The surface this binder covers is made of several strands, their neighbouring loops and a short stretch of helix, with nonpolar, polar and charged side chains all present. It belongs to a Replication factor A C-terminal domain-containing protein from the grass family, Poaceae, and the sequence shown may be just one domain of it. The binder is a helical minibinder of 80 residues.

Target sequence: MPLAACTAGGDGGAAATWTPPFCTIMAVDTSDFSYLSCPRCELALPDGAVSCFACGGGGGGGQPAPTRVYRLLLSLATHDRVVPVVLFNRAARTLMGCPADDLARFFAAHPGSARAAAEALRGEMCRVVLRAPARNKRSTGAADERLRVVSVVPLRDSFRPIVDALRMLYPRS

Starting binder: ILRVYVEALIRNIVKEIASLKDEEDIEAFKEMLSELEEILEKLEKGDVSKEEYEELKSQVLEVQDRMVNKIDEIKRRSRQ

Structure prediction before any mutation:
């Protein structure tokens, strides 16, 4: 089972959590911020997939279309260190304010908007709850080696999700 | 590292001030901003001793605590 949007459900083992006092978003990698997932079994699917290969084995028609879920890579800074982390759907939507599909469409429609999103997030101070990476021997991606953000709460009362800022910057292309 | 963290705090305070209406709240954040800007200036000079660096770090964490407490206070008042 891939560690997509249900990483919270996969923490039934001895995975540790930690809560640094505060952190700032130092860098946001928007080049590979999401992946396709099966809405039924949550398996990560290759880009371009039109169905889940694991769920399609015996069924008739009616397989649900894959959905795009977040796998957002960030670098967080505390007062004394830089911590590479990954945000999946729940935590990432707190910052972005929209589903991954919507953000992907926005970035495709507005060249430069991914850079603007990263810049708008840089410097935001947040409280976070971090969990150790899953100890999955088959995981080889950069996201699997990073601490996982279980929750992220921006410090500013005036924080608005990034999609709102992008809509102000790109009302029409 | 500490310089980047101070710059982030400053950026957050500036954004918070822009959204505030209460004059006492604005002045409290402006006071914190001024303290952070003085700290940042000292860090940018680059001639800070190890002892001065630890003192500046302690000052930054103290301003951070005041900032968080003030934001929590504002949140409590808006809930009526």
């Amino acid at each position: 089972m891939p560690l997509a949007a249900c990483t919270a459900g996969g923490d039934g083992g001895a995975a540790a959590t930690w809560t640094p006092p505060f952190c700032t978003i130092m860098a946001v990698d928007t080049s590979d911020f999401s992946y396709l997932s099966c809405p039924r079994c949550e398996l990560a699917l290759p880009d371009g997939a039109v169905s889940c290969f694991a769920c399609g084995g015996g069924g008739g028609g009616g397989q649900p279309a894959p959905t795009r879920v977040y796998r957002l890579l960030l670098s967080l800074a505390t007062h004394d260190r830089v911590v590479p982390v990954v945000l999946f759907n729940r935590a990432a939507r707190t910052l972005m304010g929209c589903p991954a599909d919507d953000l992907a469409r926005f970035f495709a429609a507005h060249p430069g908007s991914a850079r603007a999103a990263a810049e708008a997030l840089r410097g935001e101070m947040c409280r976070v709850v971090l969990r150790a990476p899953a100890r999955n021997k088959r995981s080889t991606g950069a996201a699997d080696e990073r601490l996982r953000v279980v929750s992220v709460v921006p410090l500013r009362d005036s924080f608005r999700p990034i999609v709102d800022a992008l809509r102000m910057l790109y009302p029409r292309s | 590292i500490l310089r980047v963290y101070v710059e982030a705090l400053i950026r957050n305070i500036v954004k918070e001030i822009a959204s505030l209406k209460d004059e006492e709240d604005i002045e409290a954040f402006k006071e914190m901003l001024s303290e952070l800007e003085e700290i940042l200036e000292k860090l940018e000079k680059g001639d800070v001793s190890k002892e001065e660096y630890e003192e500046l770090k302690s000052q930054v964490l103290e301003v951070q605590d005041r900032m968080v407490n003030k934001i929590d206070e504002i949140k409590r008042r808006s809930r009526q």

All structures and changes in binding described here are computer predictions, not laboratory measurements.

## Mutant 1: position 12

The starting design cannot be placed on the target with confidence, so its residues have no known partners. What does Asn12→Asp, which adds a negative charge to the binder's first helix, do?

Result: The mutant comes out behind in the prediction and is dropped. Its placement is also uncertain, so no contact can explain the decline.

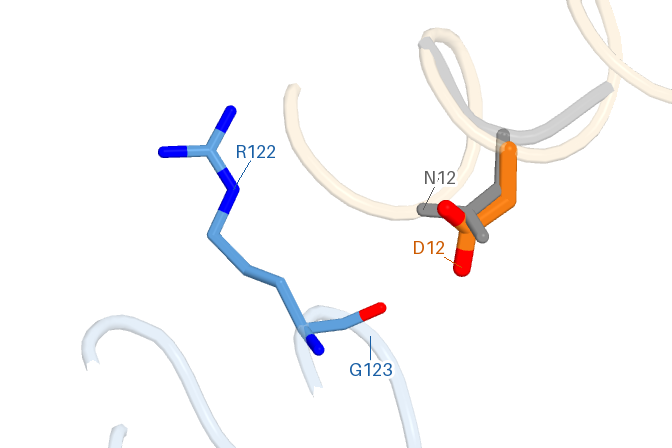
Asn12→Asp near the target's Arg122 and Gly123, with the old binder laid onto the new pose, the old side chain in gray, the new one in orange and target residues in blue. Dashes in these pictures mark polar contacts in a single prediction; the discussion ignores those that don't recur across predictions.

## Mutant 2: position 15

Lys15, a turn further along the same helix, likewise has no known partner. Does reversing its charge with Lys15→Asp matter?

Result: Predicted affinity hardly moves, and the starting design stays. The binder still has no dependable position on the target.

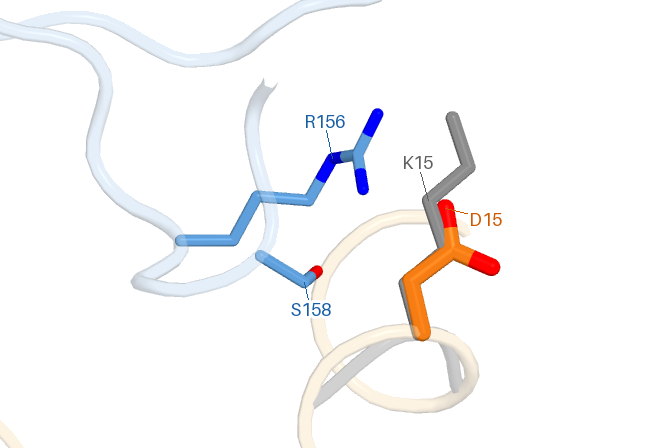
Lys15→Asp near the target's Arg156 and Ser158, with the old binder laid onto the new pose.

## Mutant 3: positions 71 and 78

Neither Ile71 nor Ser78, in the binder's third helix, has contacts that can be trusted. How does Ile71→Met + Ser78→Asn fare?

Result: Predicted affinity rises, and this becomes the best design so far. The binder now docks confidently, with Met71 against the target's Leu155 and Asn78 hydrogen-bonded to its Asp157. A flexible nonpolar chain suits a leucine and an amide suits a carboxylate, but the credit cannot be divided between the replacements.

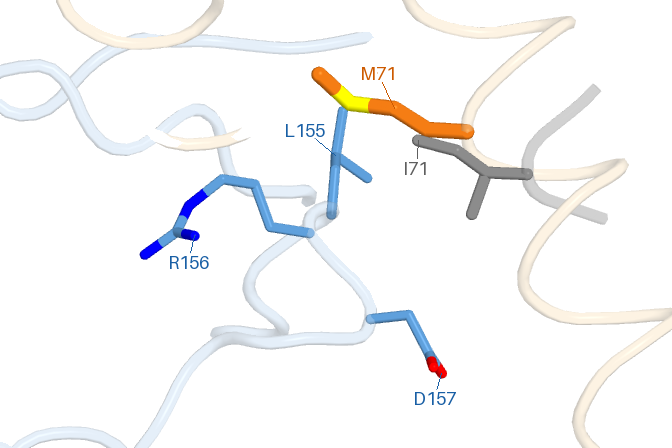
Ile71→Met with the target's Leu155, Arg156 and Asp157.

## Mutant 4: positions 16 and 61

The binder's Glu16 rests against the target's Arg156, and its Leu61 against the target's His79. What happens when Glu16→Ala + Leu61→Ala shortens both?

Result: The prediction is about level, and the pair is not kept. Each alanine still touches the same partner, which suggests that the longer side chains add little.

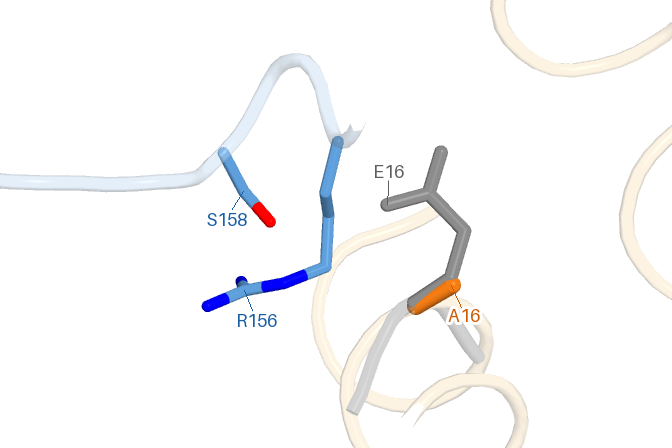
Glu16→Ala with the target's Arg156 and Ser158.

## Mutant 5: position 5

Tyr5, in the first helix, lies against the target's Thr24, Ala77, Thr78 and His79. What comes of removing its hydroxyl with Tyr5→Phe?

Result: Predicted affinity holds steady, and tyrosine stays. Phe5 loses Thr24 but keeps the other partners, while the binder's Arg11 gives up its hydrogen bonds to the target backbone and its Gln64 gains one. The hydroxyl appears dispensable.

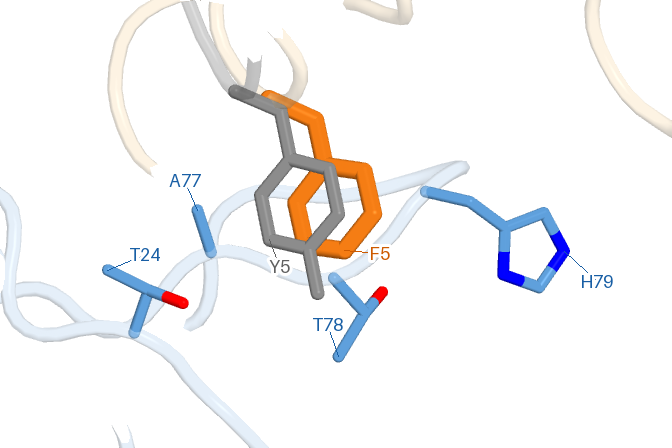
Tyr5→Phe with the target's Thr24, Ala77, Thr78 and His79.

## Mutant 6: position 78

The binder's Asn78 touches and hydrogen-bonds to the target's Asp157. How does a large aromatic side chain, Asn78→Trp, compare?

Result: It comes out behind in the prediction, so asparagine remains. The complex can no longer be modelled with confidence. A bulky ring is probably a poor substitute for a small amide beside this charged loop residue.

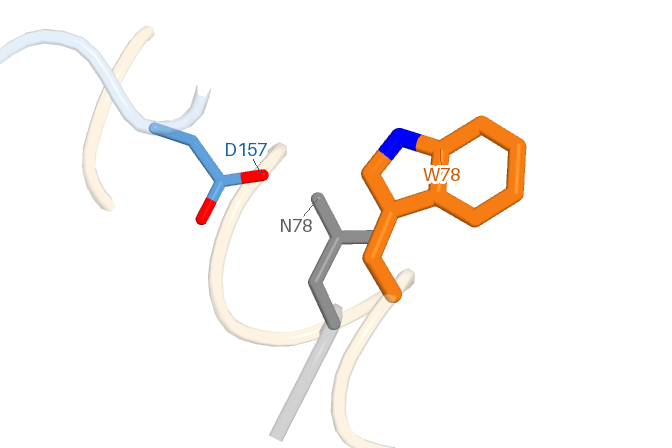
Asn78→Trp with the target's Asp157.

## Mutant 7: position 9

Leu9, in the first helix, meets Met125 on a target strand. What does the extra bulk of Leu9→Trp bring?

Result: There is no real change in predicted affinity, and leucine is retained. Trp9 reaches Leu155 as well as Met125, but the binder's Arg11 loses its salt bridge and hydrogen bond to the target's Glu119. Gains and losses may cancel.

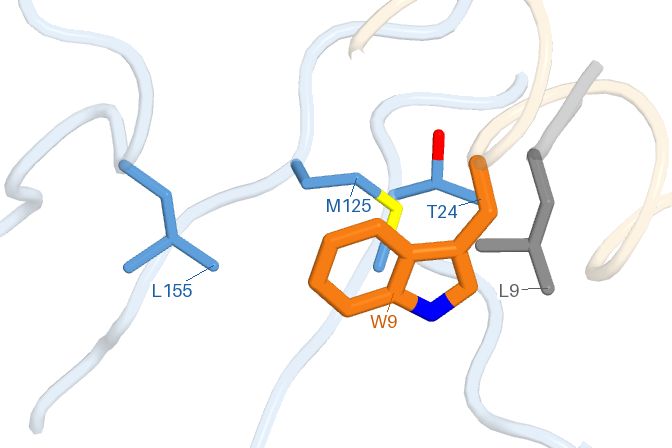
Leu9→Trp with the target's Thr24, Met125 and Leu155.

## Mutant 8: position 8

The binder's small Ala8 touches Thr24 on a target strand. What follows from Ala8→Arg, which puts a long, positively charged side chain there?

Result: Predicted affinity falls sharply, and the replacement is discarded. The binder loses its well-defined placement. Plausibly, the charge would be partly buried with nothing to balance it, close to the target's own positive Arg122.

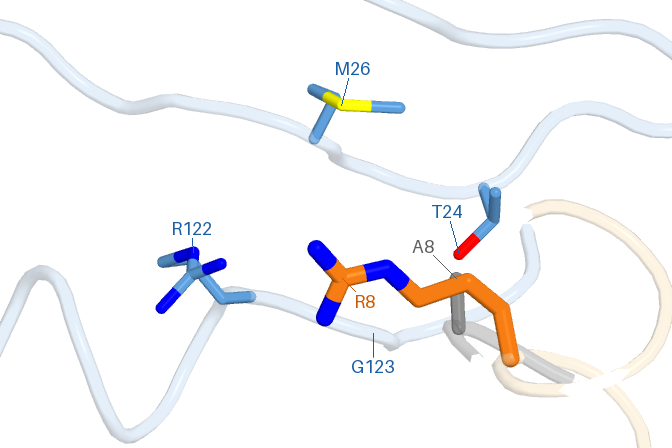
Ala8→Arg with the target's Thr24, Met26, Arg122 and Gly123.

## Mutant 9: position 8 again

Ala8 is still in place against the target's Thr24. What about Ala8→Leu, a larger side chain without a charge?

Result: This mutant comes out far ahead in the prediction and is now the best design so far. Leu8 keeps Thr24 and extends to Met26, although the binder's Asn12 loses a hydrogen bond to the backbone of the target's Gly123. Leucine probably fills a nonpolar space that alanine leaves open and arginine suits poorly.

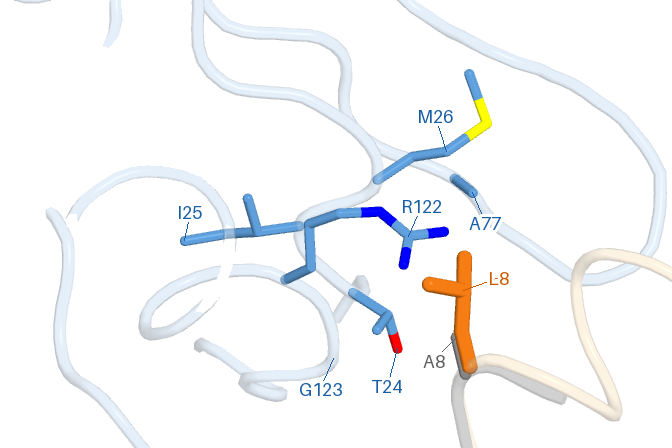
Ala8→Leu with the target's Thr24, Ile25, Met26, Ala77, Arg122 and Gly123.

## Mutant 10: position 9 again

Beside the new Leu8, the binder's Leu9 still contacts the target's Met125. How does Leu9→Phe do?

Result: Predicted affinity falls, so Leu9 stays. Phe9 keeps Met125, but the binder's Val68 and Lys75 no longer nestle against the target's Leu155, and other contacts shift. Size alone is an unlikely explanation, since the larger tryptophan was tolerated, albeit before Leu8 arrived. The contacts leave the cause unclear.

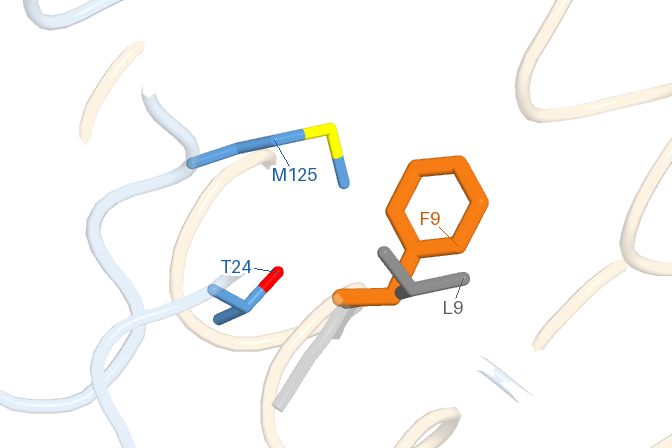
Leu9→Phe with the target's Thr24 and Met125.

## Mutant 11: position 64

Gln64, in the third helix, leans on Phe22 in a target loop. What happens when Gln64→Gly removes the side chain altogether?

Result: The mutant comes out ahead in the prediction and takes over as the best design so far. Gly64 only grazes Phe22 and Met125, but contacts appear elsewhere: the binder's Tyr5 with Thr24, Leu8 with Gly123, and Met67 with Met125. Glycine usually destabilizes a helix, yet here the space it frees may let the binder settle closer.

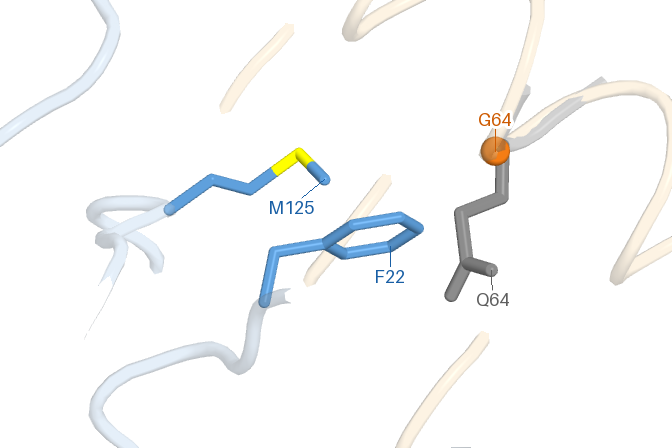
Gln64→Gly with the target's Phe22 and Met125.

## Mutant 12: position 64 again

Gly64 makes only glancing contact with the target's Phe22 and Met125. What is the effect of placing a ring there with Gly64→His?

Result: Predicted affinity drops, and glycine is kept. His64 presses against both residues, but the binder's Tyr5 and Leu8 lose the contacts they just gained, and its Asn12 loses a hydrogen bond to the Met125 backbone. Like glutamine, histidine may act as a wedge.

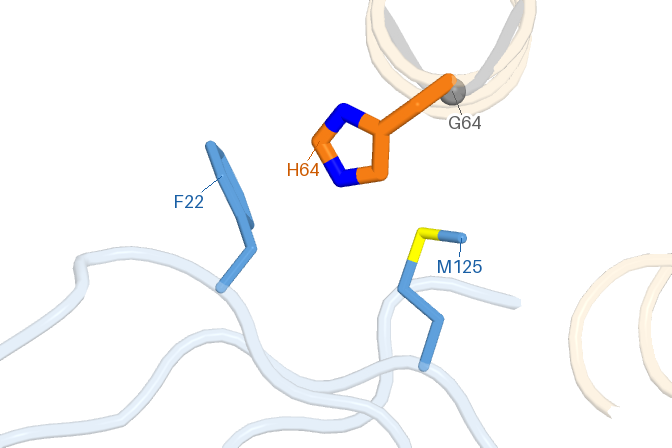
Gly64→His with the target's Phe22 and Met125.

## Mutant 13: position 68

Val68, in the third helix, touches the target's Phe22 and Leu155. How does the longer, polar side chain of Val68→Gln perform?

Result: In the prediction it comes out behind, leaving valine in place. Gln68 keeps both partners, but contacts along the first helix rearrange, with Leu9 and Asn12 losing links to the target's Met125. An amide is probably ill suited to such nonpolar neighbours.

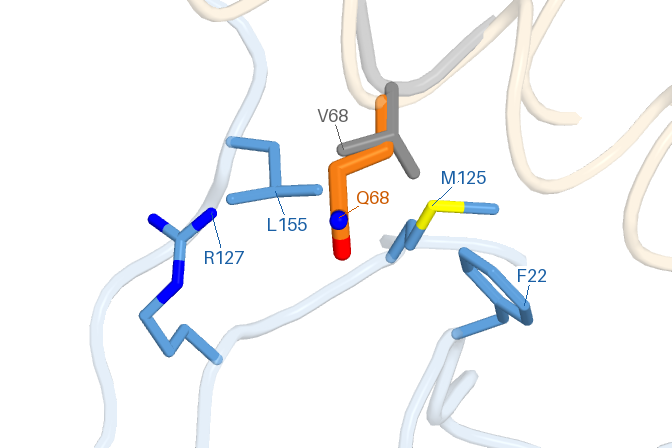
Val68→Gln with the target's Phe22, Met125, Arg127 and Leu155.

## Mutant 14: position 57

Lys57, in the third helix, lies against the target's His79. Does Lys57→Arg, which keeps the positive charge, make a difference?

Result: Predicted affinity is essentially unchanged, and lysine stays. Arg57 also touches His79, while the binder's Tyr5 slips off Thr24. Either long, basic side chain seems to serve.

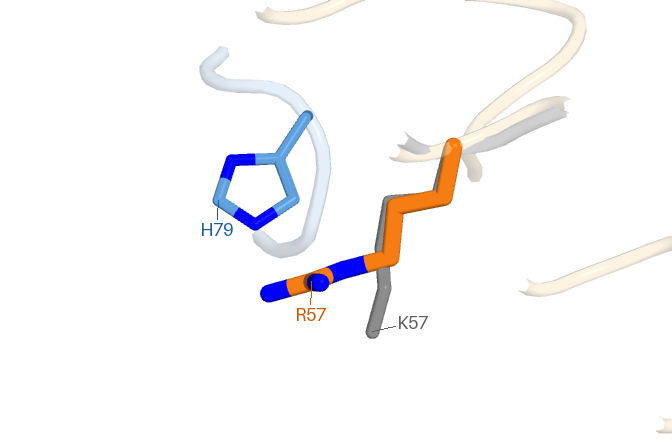
Lys57→Arg with the target's His79.

## Mutant 15: position 67

The binder's Met67 contacts the target's Met125. What does Met67→Phe, exchanging a flexible chain for a rigid ring, do?

Result: The mutant comes out far behind in the prediction and is set aside. No reliable docking remains. Both residues are nonpolar, so shape is the likely issue: methionine can bend into a space that a ring may not fit.

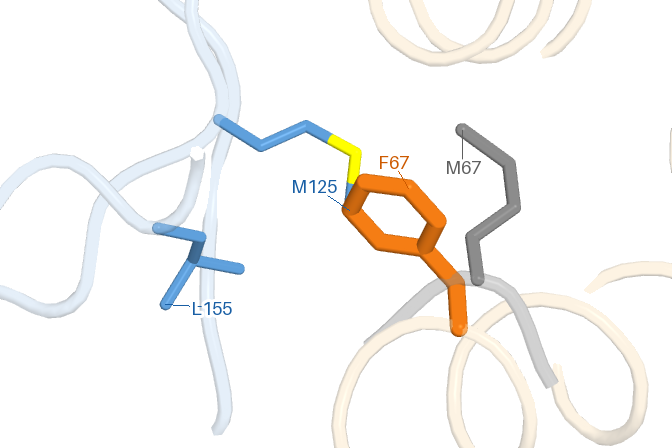
Met67→Phe with the target's Met125 and Leu155.

## Mutant 16: positions 5 and 16

The binder's Tyr5 covers the target's Thr24, Ala77, Thr78 and His79, and its Glu16 touches Arg156. What is the outcome of Tyr5→Arg + Glu16→Asp?

Result: Predicted affinity falls, and neither replacement is adopted. Arg5 keeps Ala77 and hydrogen-bonds to the backbone of Thr78 and His79, while Asp16 still touches Arg156. The binder's Arg11 loses its hold on Arg122 and Gly123. Losing the aromatic ring may be the cost, but this pair cannot isolate it.

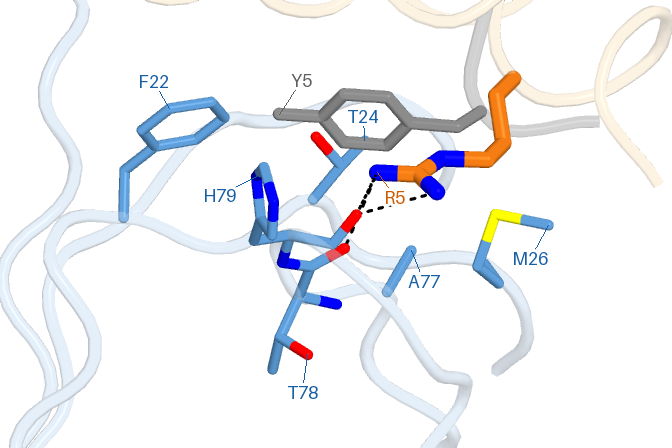
Tyr5→Arg with the target's Phe22, Thr24, Met26, Ala77, Thr78 and His79.

## What this target wants from a binder

The best design overall is mutant 11, carrying Ala8→Leu + Gln64→Gly + Ile71→Met + Ser78→Asn. It comes out far ahead of the start in the prediction and has a confidently modelled interface.

Final binder: ILRVYVELLIRNIVKEIASLKDEEDIEAFKEMLSELEEILEKLEKGDVSKEEYEELKSQVLEVGDRMVNKMDEIKRRNRQ

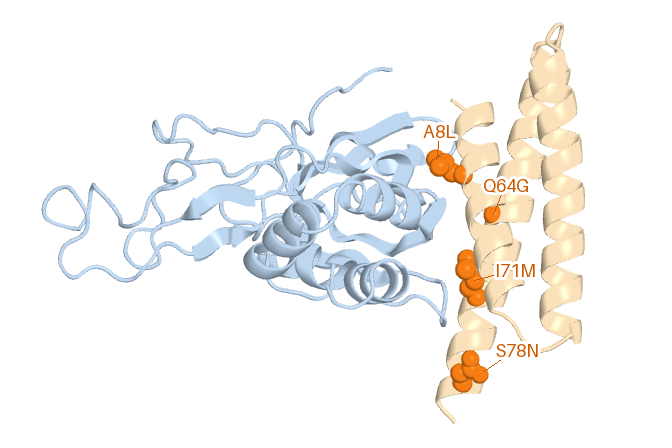
The whole final complex, with the target in pale blue, the binder in pale orange and the side chains that differ from the start as orange spheres.

The predictions favor a nonpolar core contributed by the first and third helices. The binder's Leu8, the clearest single gain, covers the target's Thr24 and Met26. Leu9, Met67 and Met71 gather around the target's Met125, and Val68 meets its Phe22 and Leu155. Position 5 accepts either tyrosine or phenylalanine, while position 64 does best with no side chain.

Polar contacts surround this core. The binder's Asn78 hydrogen-bonds to Asp157, and its Arg11, Lys15 and Asp72 form modelled salt bridges with the target's Glu119, Glu124 and Arg127 respectively, though the value of these bridges was not isolated. Positions 16, 57 and 61 appear tolerant of modest changes.

The predictions argue most strongly against arginine at 8 and phenylalanine at 67. They also disfavor phenylalanine at 9, histidine at 64, glutamine at 68 and tryptophan at 78. Overall, they favor aliphatic side chains that fit the available space, with room left near the target's Phe22.